# Antibody substitutions against GTP cyclohydrolase

An isoleucine at the end of a short helix, with a phenylalanine on one side and a glycine and an aspartate on the other, marked the centre of this site on GTP cyclohydrolase from Oxalobacteraceae. The binder was an antibody Fv, with a heavy chain (HC) and a light chain (LC), each numbered sequentially. All structures and binding outcomes here were computed, not measured.

Target, possibly a single domain: MFIISFTYTKSASEIDPLLTAHRQYLQEHFASGSFVMSGRKVPRNGGIILVDAMERADVEAIMQEDPYFIGDVATYEITEFVPSMTAEILSSFQPVKQN

Starting Fv: VH: EVQLVESGGGLVQPGGSLRLSCAASGFTISDYLIHWVRQSPGKGLEWVARIWLPFGITRYADSVKGRFTISADTSKNTAYLQMNSLRAEDTAIYYCSRQDYYKGNYLDYWGQGTLVTVSS VL: DIQMTQSPILLSASVGDRVTITCRASQDVKSVLAWYQQRTNGSPRLLIYSASNLQSGVPSRFSGSRSGTDFTLTISSLQPEDEADYYCQQMFKTPYTFGAGTKVEIK

A model of the two together, with the target as the first chain:
Amino acid sequence: MFIISFTYTKSASEIDPLLTAHRQYLQEHFASGSFVMSGRKVPRNGGIILVDAMERADVEAIMQEDPYFIGDVATYEITEFVPSMTAEILSSFQPVKQN
Amino acid sequence: EVQLVESGGGLVQPGGSLRLSCAASGFTISDYLIHWVRQSPGKGLEWVARIWLPFGITRYADSVKGRFTISADTSKNTAYLQMNSLRAEDTAIYYCSRQDYYKGNYLDYWGQGTLVTVSS
Amino acid sequence: DIQMTQSPILLSASVGDRVTITCRASQDVKSVLAWYQQRTNGSPRLLIYSASNLQSGVPSRFSGSRSGTDFTLTISSLQPEDEADYYCQQMFKTPYTFGAGTKVEIK
């Protein structure tokens, strides 16, 4: 699984016009099952997206679709991890439990 | 068929102004990003500016910021580059190119280019 | 600014040869790298996008790959019409910088 962490590099006046397009982008990937969770950072300077994908290249392709990336209003970091431990409601993401 | 046709290049004195045009056909520019990229002997390709037309968001290279303005007239399906306070180092072939913002960050179609020469 | 260091500057090869051009980014650009071809007196043409994806209408002898910040354009069997200049461009972070180019010529 992957974490996309983006951090704003522009002011709210440049980000806010993109908000509707960014939400549509998130909704499309939630509908496909690629996105598991998303939320704002604290302090509120960006966001986090939890991604269920097999390949880093697929996550980098999904990142390029984000209106915040296209609009050059944020920087992006991508972290890969193995979900070896989860809470019960997320147990379907554990590699051992999917049998 | 997707086409981009640049025009408006020519010879201009330092400190002068030119307006370049990028006439698009085969697609509606209001759904895309339009970029200007220039090419000079010895300096190669240099990204200059872009406009994201659904949102009117513009970005510029530092070397042209404050002197150049990218704009568009969607009723004419045409983008523009207004170049003011021209310098010798602005001498180049200027290309316009297209980016589909739903597909990613790359320039999928380019025009033939228009030459701008800045000399006394 | 992200520098794109392209090598070789000049490559001379025979028809049928495997040709490899490299491009190194000065910092991580993810896979947000494109390759362009420019023939003499022509404009740039997109070959490869997102490091490894072949653009529609480009011959399958062209391929792209990535290892970290190192990117490679490969022509599996060089053809006469592939004589051109080749450029990489990162579009991860503004300004969207290009490599200096590689001239490929036929022996």
């Amino acid at each position: 699984m992957f974490i996309i962490s983006f951090t704003y590099t522009k002011s709210a006046s440049e980000i806010d016009p993109l908000l509707t397009a960014h939400r549509q982008y998130l909704q499309e990937h939630f509908a496909s099952g690629s996105f598991v969770m998303s939320g704002r950072k604290v302090p509120r300077n960006g966001g986090i997206i939890l991604v269920d994908a097999m390949e880093r290249a697929d996550v980098e392709a999904i990142m390029q679709e984000d209106p915040y990336f296209i609009g050059d209003v944020a920087t992006y970091e991508i972290t890969e991890f193995v979900p070896s431990m989860t809470a019960e409601i997320l147990s379907s993401f554990q590699p051992v439990k999917q049998n | 068929e997707v086409q981009l046709v640049e025009s408006g290049g020519g010879l201009v004195q330092p400190g002068g102004s030119l307006r370049l045009s990028c006439a698009a056909s085969g697609f509606t520019i209001s759904d895309y990003l339009i970029h200007w990229v220039r090419q000079s002997p010895g300096k190669g390709l240099e990204w200059v500016a872009r406009i994201w037309l659904p949102f009117g968001i513009t970005r510029y290279a530092d070397s042209v910021k404050g002197r150049f303005t990218i704009s568009a007239d969607t009723s004419k399906n045409t983008a523009y580059l207004q170049m003011n306070s021209l310098r010798a180092e602005d001498t180049a072939i200027y290309y316009c190119s297209r980016q589909d913002y739903y597909k990613g960050n790359y320039l999928d179609y380019w025009g033939q280019g228009t030459l701008v020469t800045v000399s006394s | 600014d992200i520098q794109m260091t392209q090598s070789p500057i000049l490559l001379s090869a025979s028809v049928g040869d495997r040709v490899t051009i490299t491009c190194r980014a000065s910092q991580d650009v993810k896979s947000v790298l494109a390759w362009y071809q420019q023939r003499t007196n022509g404009s740039p043409r997109l070959l490869i996008y997102s490091a490894s994806n072949l653009q529609s209408g480009v011959p399958s002898r062209f391929s792209g790959s990535r290892s970290g910040t190192d990117f490679t354009l490969t022509i599996s069997s060089l053809q006469p019409e592939d004589e051109a200049d080749y450029y990489c461009q990162q579009m991860f972070k503004t300004p969207y910088t290009f490599g200096a180019g590689t001239k490929v010529e036929i022996k």

At the start, HC Leu33, Trp52 and Tyr101 surrounded that isoleucine, target Ile70. HC CDR2 also reached target Pro17, Leu18 and Asp72, while the LC lay along the target helix bearing Glu60, Met63 and Gln64. Each round altered the running best, the most favored design up to that point.

## Round 1: HC Phe55Tyr/Ile57Leu/Asn105Lys and LC Ser31Val

From the predictions, one would expect this variant to bind more tightly than the start, and it became the running best. In LC CDR1, Val31 gave up serine's side-chain hydrogen bond to target Glu60, kept the backbone one, and packed against Ala57 and Glu60, plausibly a good use of a small nonpolar group.

HC Tyr55 touched target Leu18 but lost Pro17, while HC Leu57 added Glu14. HC Lys105 lost asparagine's contact with target Phe69, and HC Tyr106 gained a hydrogen bond to Gln64. No substitution could be credited alone.

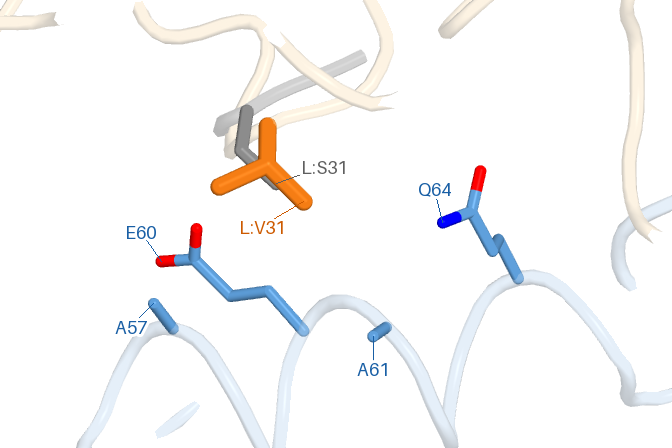
LC Ser31Val is shown near target Ala57, Glu60 and Gln64, with the old side chain gray, the new one orange and target residues blue. The close-ups each come from a single predicted structure, whose polar contacts are dashed; some don't hold up in repeat predictions, and the text doesn't count them.

## Round 2: HC Tyr102Lys/Lys105Pro and LC Lys30Leu

The takeaway here was that predicted binding deteriorated, so the running best stayed. LC Leu30 kept target Glu60 and Met63 but missed Ile78, perhaps for lack of lysine's reach. In HC CDR3, Pro105 came against target Gln64, while neither residue at 102 made steady contact. HC Tyr106 lost its bond to Gln64, and LC Phe92 slipped off Met63.

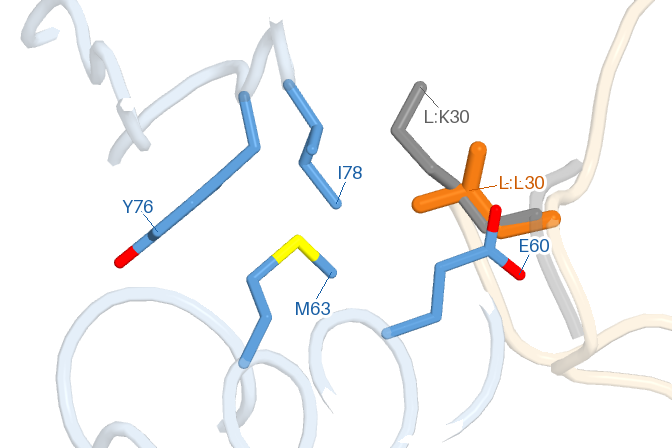
LC Lys30Leu is shown with target Glu60, Met63, Tyr76 and Ile78.

## Round 3: HC Lys105Glu/Tyr106His and LC Tyr96Gly

This binder was predicted to underperform the running best and was dropped. HC Glu105 gained a backbone hydrogen bond to target Gln64 and contact with Phe69, but the shorter His106 lost tyrosine's hold on Gln64. LC Gly96 removed a ring that had grazed target Ile70 and Asp72. LC Val32 and Thr94 also lost packing, suggesting that the tyrosines helped support their surroundings.

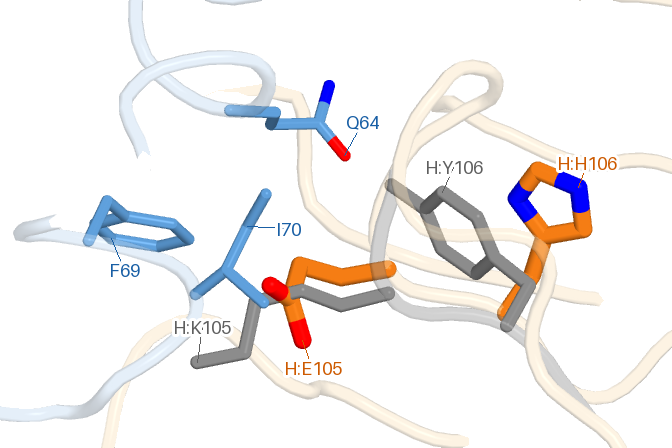
HC Lys105Glu/Tyr106His is shown with target Gln64, Phe69 and Ile70.

## Round 4: LC Val31Asn/Phe92Leu/Thr94His

For this variant, the computed strength of binding shrank sharply, and it was discarded. LC Val31 had rested on target Ala57 and Glu60, Phe92 on Met63 and Phe69, and Thr94 had hydrogen-bonded to Asp72. The variant could not be placed reliably on the target, so its contacts were unknown. Disturbing so much of the LC's footing at once may have been the cause.

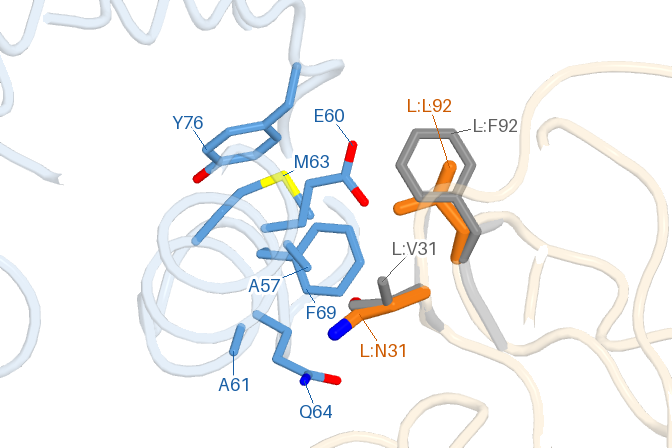
LC Val31Asn/Phe92Leu is overlaid on the earlier design's pose, near target Ala57, Glu60, Met63 and Phe69.

## Round 5: LC Lys93Glu

The model's verdict on this charge reversal was that it stabilized binding, and it joined the running best. Neither residue at this CDR3 position touched the target steadily, although HC Arg59 gained packing on target Asp72. The gain belonged to this substitution, but the contacts did not clearly explain it.

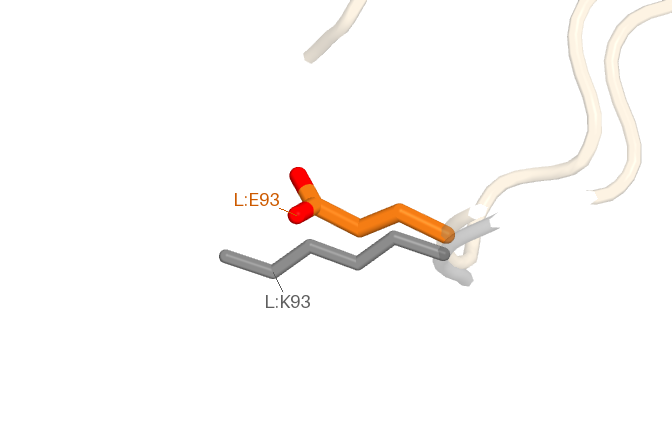
LC Lys93Glu is shown with no target residue close enough to draw.

## Round 6: HC Pro54Gln/Asp100Tyr/Tyr102Lys

One would expect this variant, as modelled, to bind more tightly than the running best, which it replaced. HC Lys102 formed a salt bridge with target Glu28, where tyrosine had made no steady contact. Positions 54 and 100 stayed off the target, and HC Tyr101 loosened from Ile70.

The bridge was a plausible contributor, yet the same lysine had formed none in round 2. The accompanying substitutions may have helped position the loop.

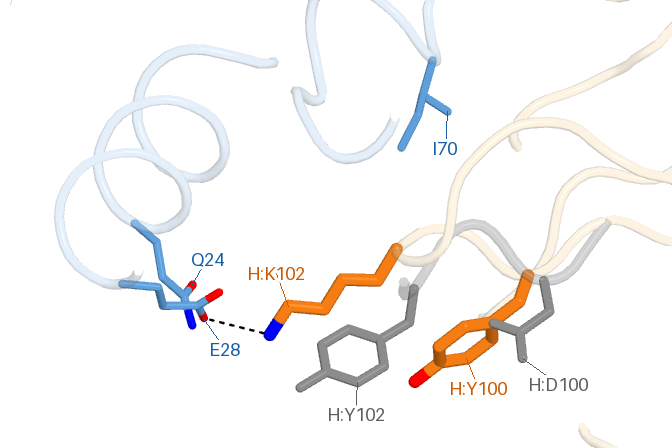
HC Asp100Tyr/Tyr102Lys is shown with target Gln24, Glu28 and Ile70.

## Round 7: HC Tyr55His/Lys102Tyr and LC Val31Ser

The takeaway was a steep decline in predicted binding, and nothing was kept. HC Tyr55 had by now settled on both target Pro17 and Leu18, whereas the smaller His55 reached only Leu18. HC Tyr102 traded the Glu28 bridge for a faint touch on target Glu65. LC Ser31 regained its hydrogen bond to target Glu60 but lost valine's packing. HC Tyr101 returned to target Ile70, while LC Ser50 released Gln64.

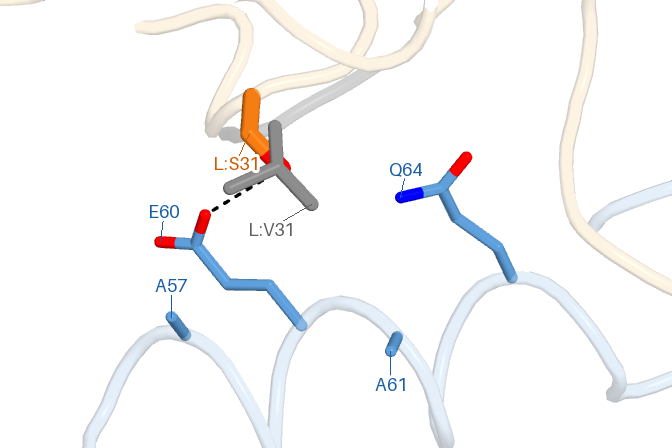
LC Val31Ser is shown with target Ala57, Glu60, Ala61 and Gln64.

## Round 8: HC Leu33Asp/Gly104Ser and LC Tyr96Arg

This binder fell far short of the running best in the predictions and was set aside. In HC CDR1, Asp33 lost leucine's contact with target Ile70, a nonpolar partner ill suited to a carboxylate. HC Ser104 only brushed the target.

LC Arg96 turned tyrosine's hydrogen bond with target Asp72 into a salt bridge, but HC Arg50 shifted its backbone bond from Gly71 to Ile70, and HC Arg59 lost its bond to the Asp72 backbone. Another arginine may have crowded this region. The Glu28 bridge also disappeared.

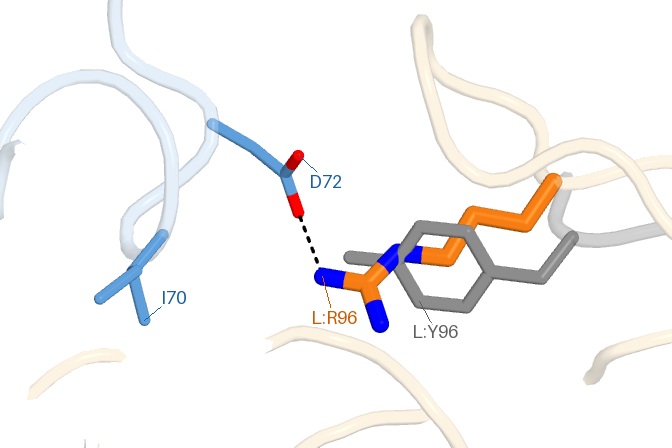
LC Tyr96Arg is shown with target Ile70 and Asp72.

## Round 9: HC Leu57Met and LC Ser50Asp/Thr94Pro

For this variant, the predicted strength of binding stayed about the same, and the running best was retained. HC Met57 kept target Leu18 and added Pro17. LC Asp50 preserved serine's hydrogen bond to target Gln64, and LC Pro94 packed on Asp72, which threonine now only grazed. Each replacement maintained an existing role, which probably explained the tolerance.

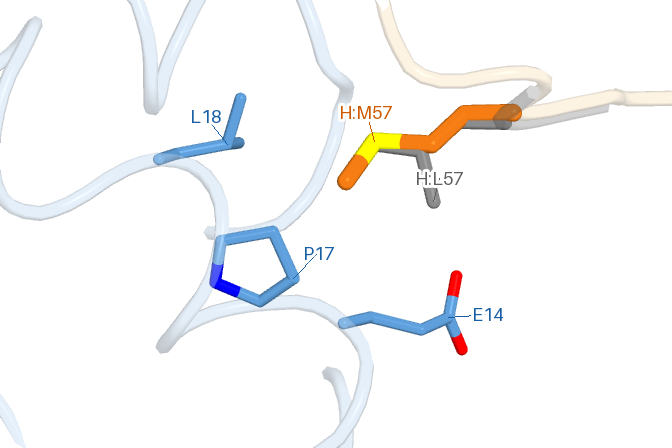
HC Leu57Met is shown with target Glu14, Pro17 and Leu18.

## Round 10: HC Arg50Tyr/Trp52Tyr/Arg59Phe/Gly104Asn

The computed verdict was strongly destabilizing for binding, and the set was rejected. HC Arg50 had bridged to target Asp72 and bonded to the Gly71 backbone, whereas Tyr50 offered only uncharged contact with Asp72. HC Phe59 packed on target Lys10, removing a like-charge pairing but sacrificing the Glu14 bridge and the backbone bonds to Gly71 and Asp72.

HC Tyr52 kept target Ile70 and Gly71 but lost Leu18 and Pro67, which tryptophan's broader ring had covered. HC Asn104, like glycine, hardly met target Gln64, and the Glu28 bridge was lost.

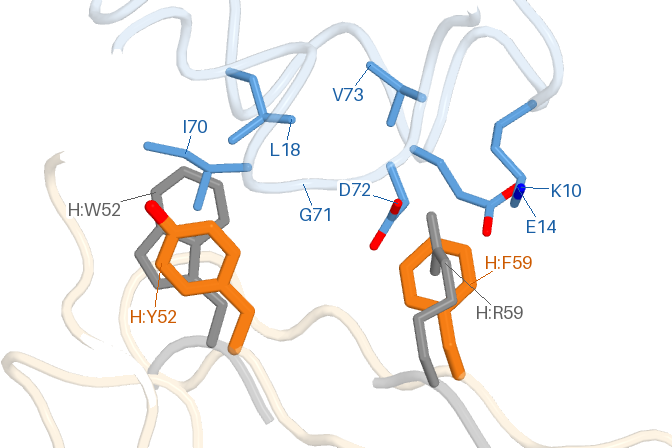
HC Trp52Tyr/Arg59Phe is shown with target Lys10, Glu14, Leu18, Ile70, Gly71 and Asp72.

## Round 11: HC Tyr55Ser/Leu57Lys and LC Ser50Asp

One would expect much weaker binding from this variant's prediction, so it went no further. HC Ser55 lost target Pro17 and Leu18, and Lys57 left Leu18 to lie against Glu14. LC Asp50 still bonded to target Gln64, as in round 9, so uncovering the nonpolar patch was the likelier cause.

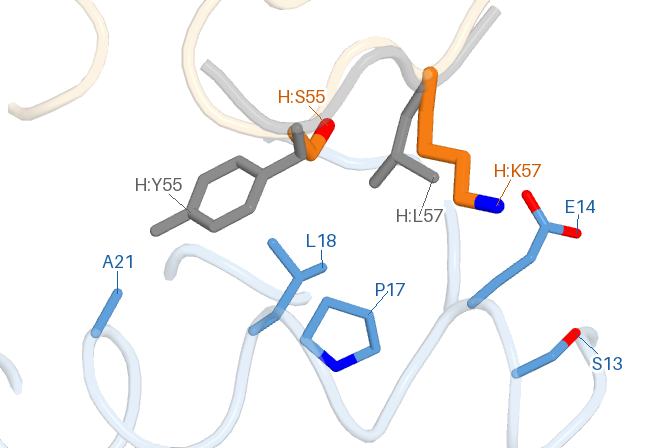
HC Tyr55Ser/Leu57Lys is shown with target Glu14, Pro17, Leu18 and Ala21.

## Round 12: HC Tyr55Trp/Gly104Ser and LC Phe92Ile

The takeaway was that modelled binding deteriorated greatly, leaving the running best unchanged. The bulkier HC Trp55 covered target Leu18 and Ala21 but left Pro17. HC Ser104 gained a hydrogen bond to target Gln64. LC Ile92 kept target Phe69 but lost Met63, and LC Lys30 and Val31 loosened from Glu60, hinting that Phe92 helped seat the light chain.

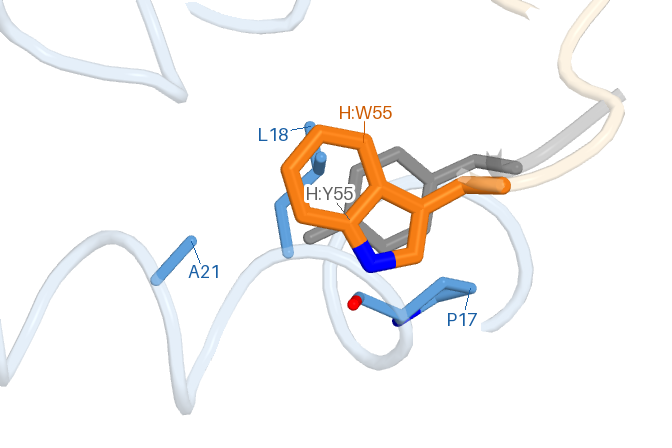
HC Tyr55Trp is shown with target Pro17, Leu18 and Ala21.

## Round 13: HC Tyr55Leu

This binder was predicted to underperform the running best by a wide margin and was not kept. HC Leu55 only skimmed target Pro17 and Leu18, where tyrosine had packed against both, although LC Lys30 gained a bond to the Tyr76 backbone. This isolated substitution suggested that nonpolar character was not enough. Since histidine and tryptophan had each missed Pro17, tyrosine's particular size and shape probably mattered.

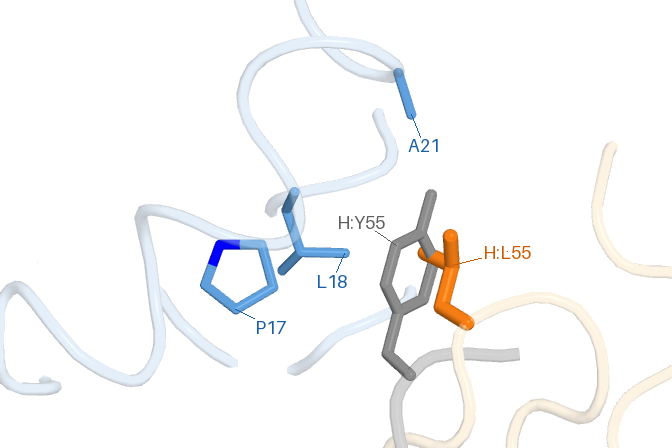
HC Tyr55Leu is shown with target Pro17, Leu18 and Ala21.

## Round 14: HC Arg50Lys and LC Phe92Asn/Thr94Asp/Tyr96Phe

For this variant, the predicted strength of binding diminished, and the running best stood. HC Lys50 kept the bridge to target Asp72 but moved its backbone bond from Gly71 to Ile70. LC Asn92 lost target Met63 and scarcely reached Phe69. LC Asp94 put a negative charge beside target Asp72, probably a repulsive pairing, and LC Phe96 lacked the hydroxyl to bond with it. HC Arg59 and LC Ser50 also lost hydrogen bonds, while LC Lys30 gained target Tyr76.

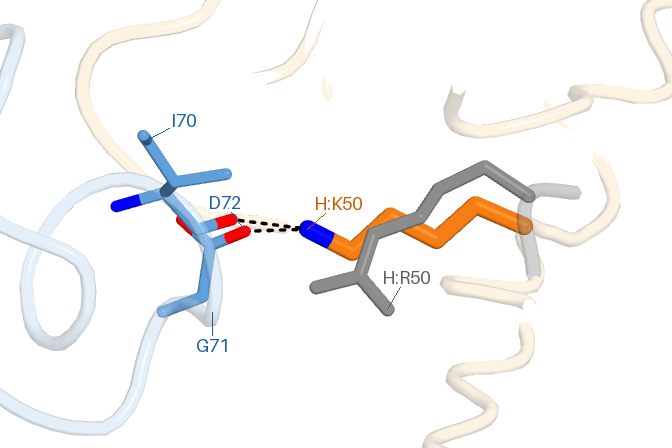
HC Arg50Lys is shown with target Ile70, Gly71 and Asp72.

## Round 15: HC Arg50Val/Tyr55Leu/Tyr101Met and LC Thr94Arg

The predicted verdict was heavily destabilizing for binding, and the variant was dropped. HC Val50 lost arginine's contacts with target Gly71 and Asp72, Leu55 missed Pro17, and Met101, like tyrosine, only grazed Ile70. LC Arg94 bridged to target Asp72 but approached the like-charged Lys10. Tyr55Leu had been costly alone, so the others' effects remained uncertain.

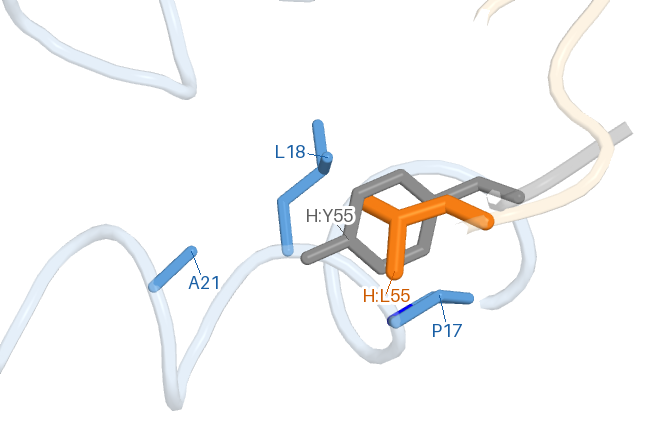
HC Tyr55Leu is shown in this variant with target Pro17, Leu18 and Ala21.

## What the predictions favored

The overall best was the round 6 design, with a confidently modelled interface and predicted binding far better than the start. It carried HC Pro54Gln/Phe55Tyr/Ile57Leu/Asp100Tyr/Tyr102Lys/Asn105Lys and LC Ser31Val/Lys93Glu.

Final Fv: VH: EVQLVESGGGLVQPGGSLRLSCAASGFTISDYLIHWVRQSPGKGLEWVARIWLQYGLTRYADSVKGRFTISADTSKNTAYLQMNSLRAEDTAIYYCSRQYYKKGKYLDYWGQGTLVTVSS VL: DIQMTQSPILLSASVGDRVTITCRASQDVKVVLAWYQQRTNGSPRLLIYSASNLQSGVPSRFSGSRSGTDFTLTISSLQPEDEADYYCQQMFETPYTFGAGTKVEIK

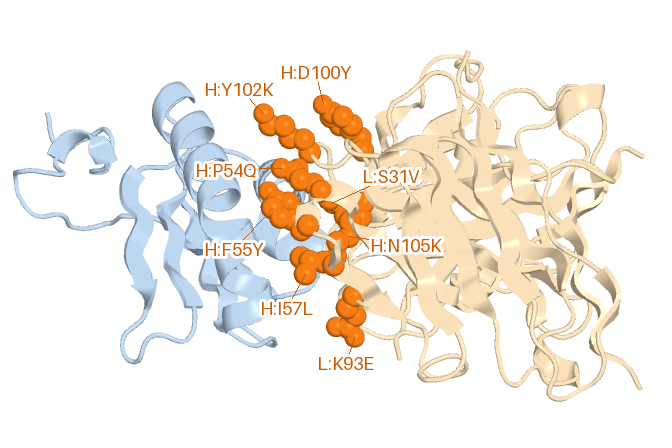
The final complex is shown with the target pale blue, the binder pale orange and side chains differing from the start as orange spheres.

On the target's nonpolar surface, the predictions favored HC Leu33 against Ile70, a broad Trp52 spanning Leu18 to Gly71, and Tyr55 over Pro17 and Leu18, with leucine or methionine at 57. On the LC, they favored Phe92 against target Met63 and Phe69, a long Lys30 reaching Ile78, and small nonpolar residues at 31 and 32.

The target's acidic groups suited well-placed positive charges: HC Arg50 at Asp72, Arg59 at Glu14, Lys102 at Glu28 and LC Arg66 at Glu60. HC Lys105, initially without steady contact, also reached target Phe69, Ile70 and Asp72 in the final model. LC Ser50 and Tyr96 supplied hydrogen bonds to target Gln64 and Asp72, and glutamate was preferred to lysine at LC 93 without touching the target.

The predictions argued most directly against giving up HC Tyr55. With less certainty, because substitutions came in groups, they disfavored replacing HC Arg50, Arg59 or LC Phe92, putting charges against target Leu18 or Ile70, and adding an acid or another arginine beside Asp72.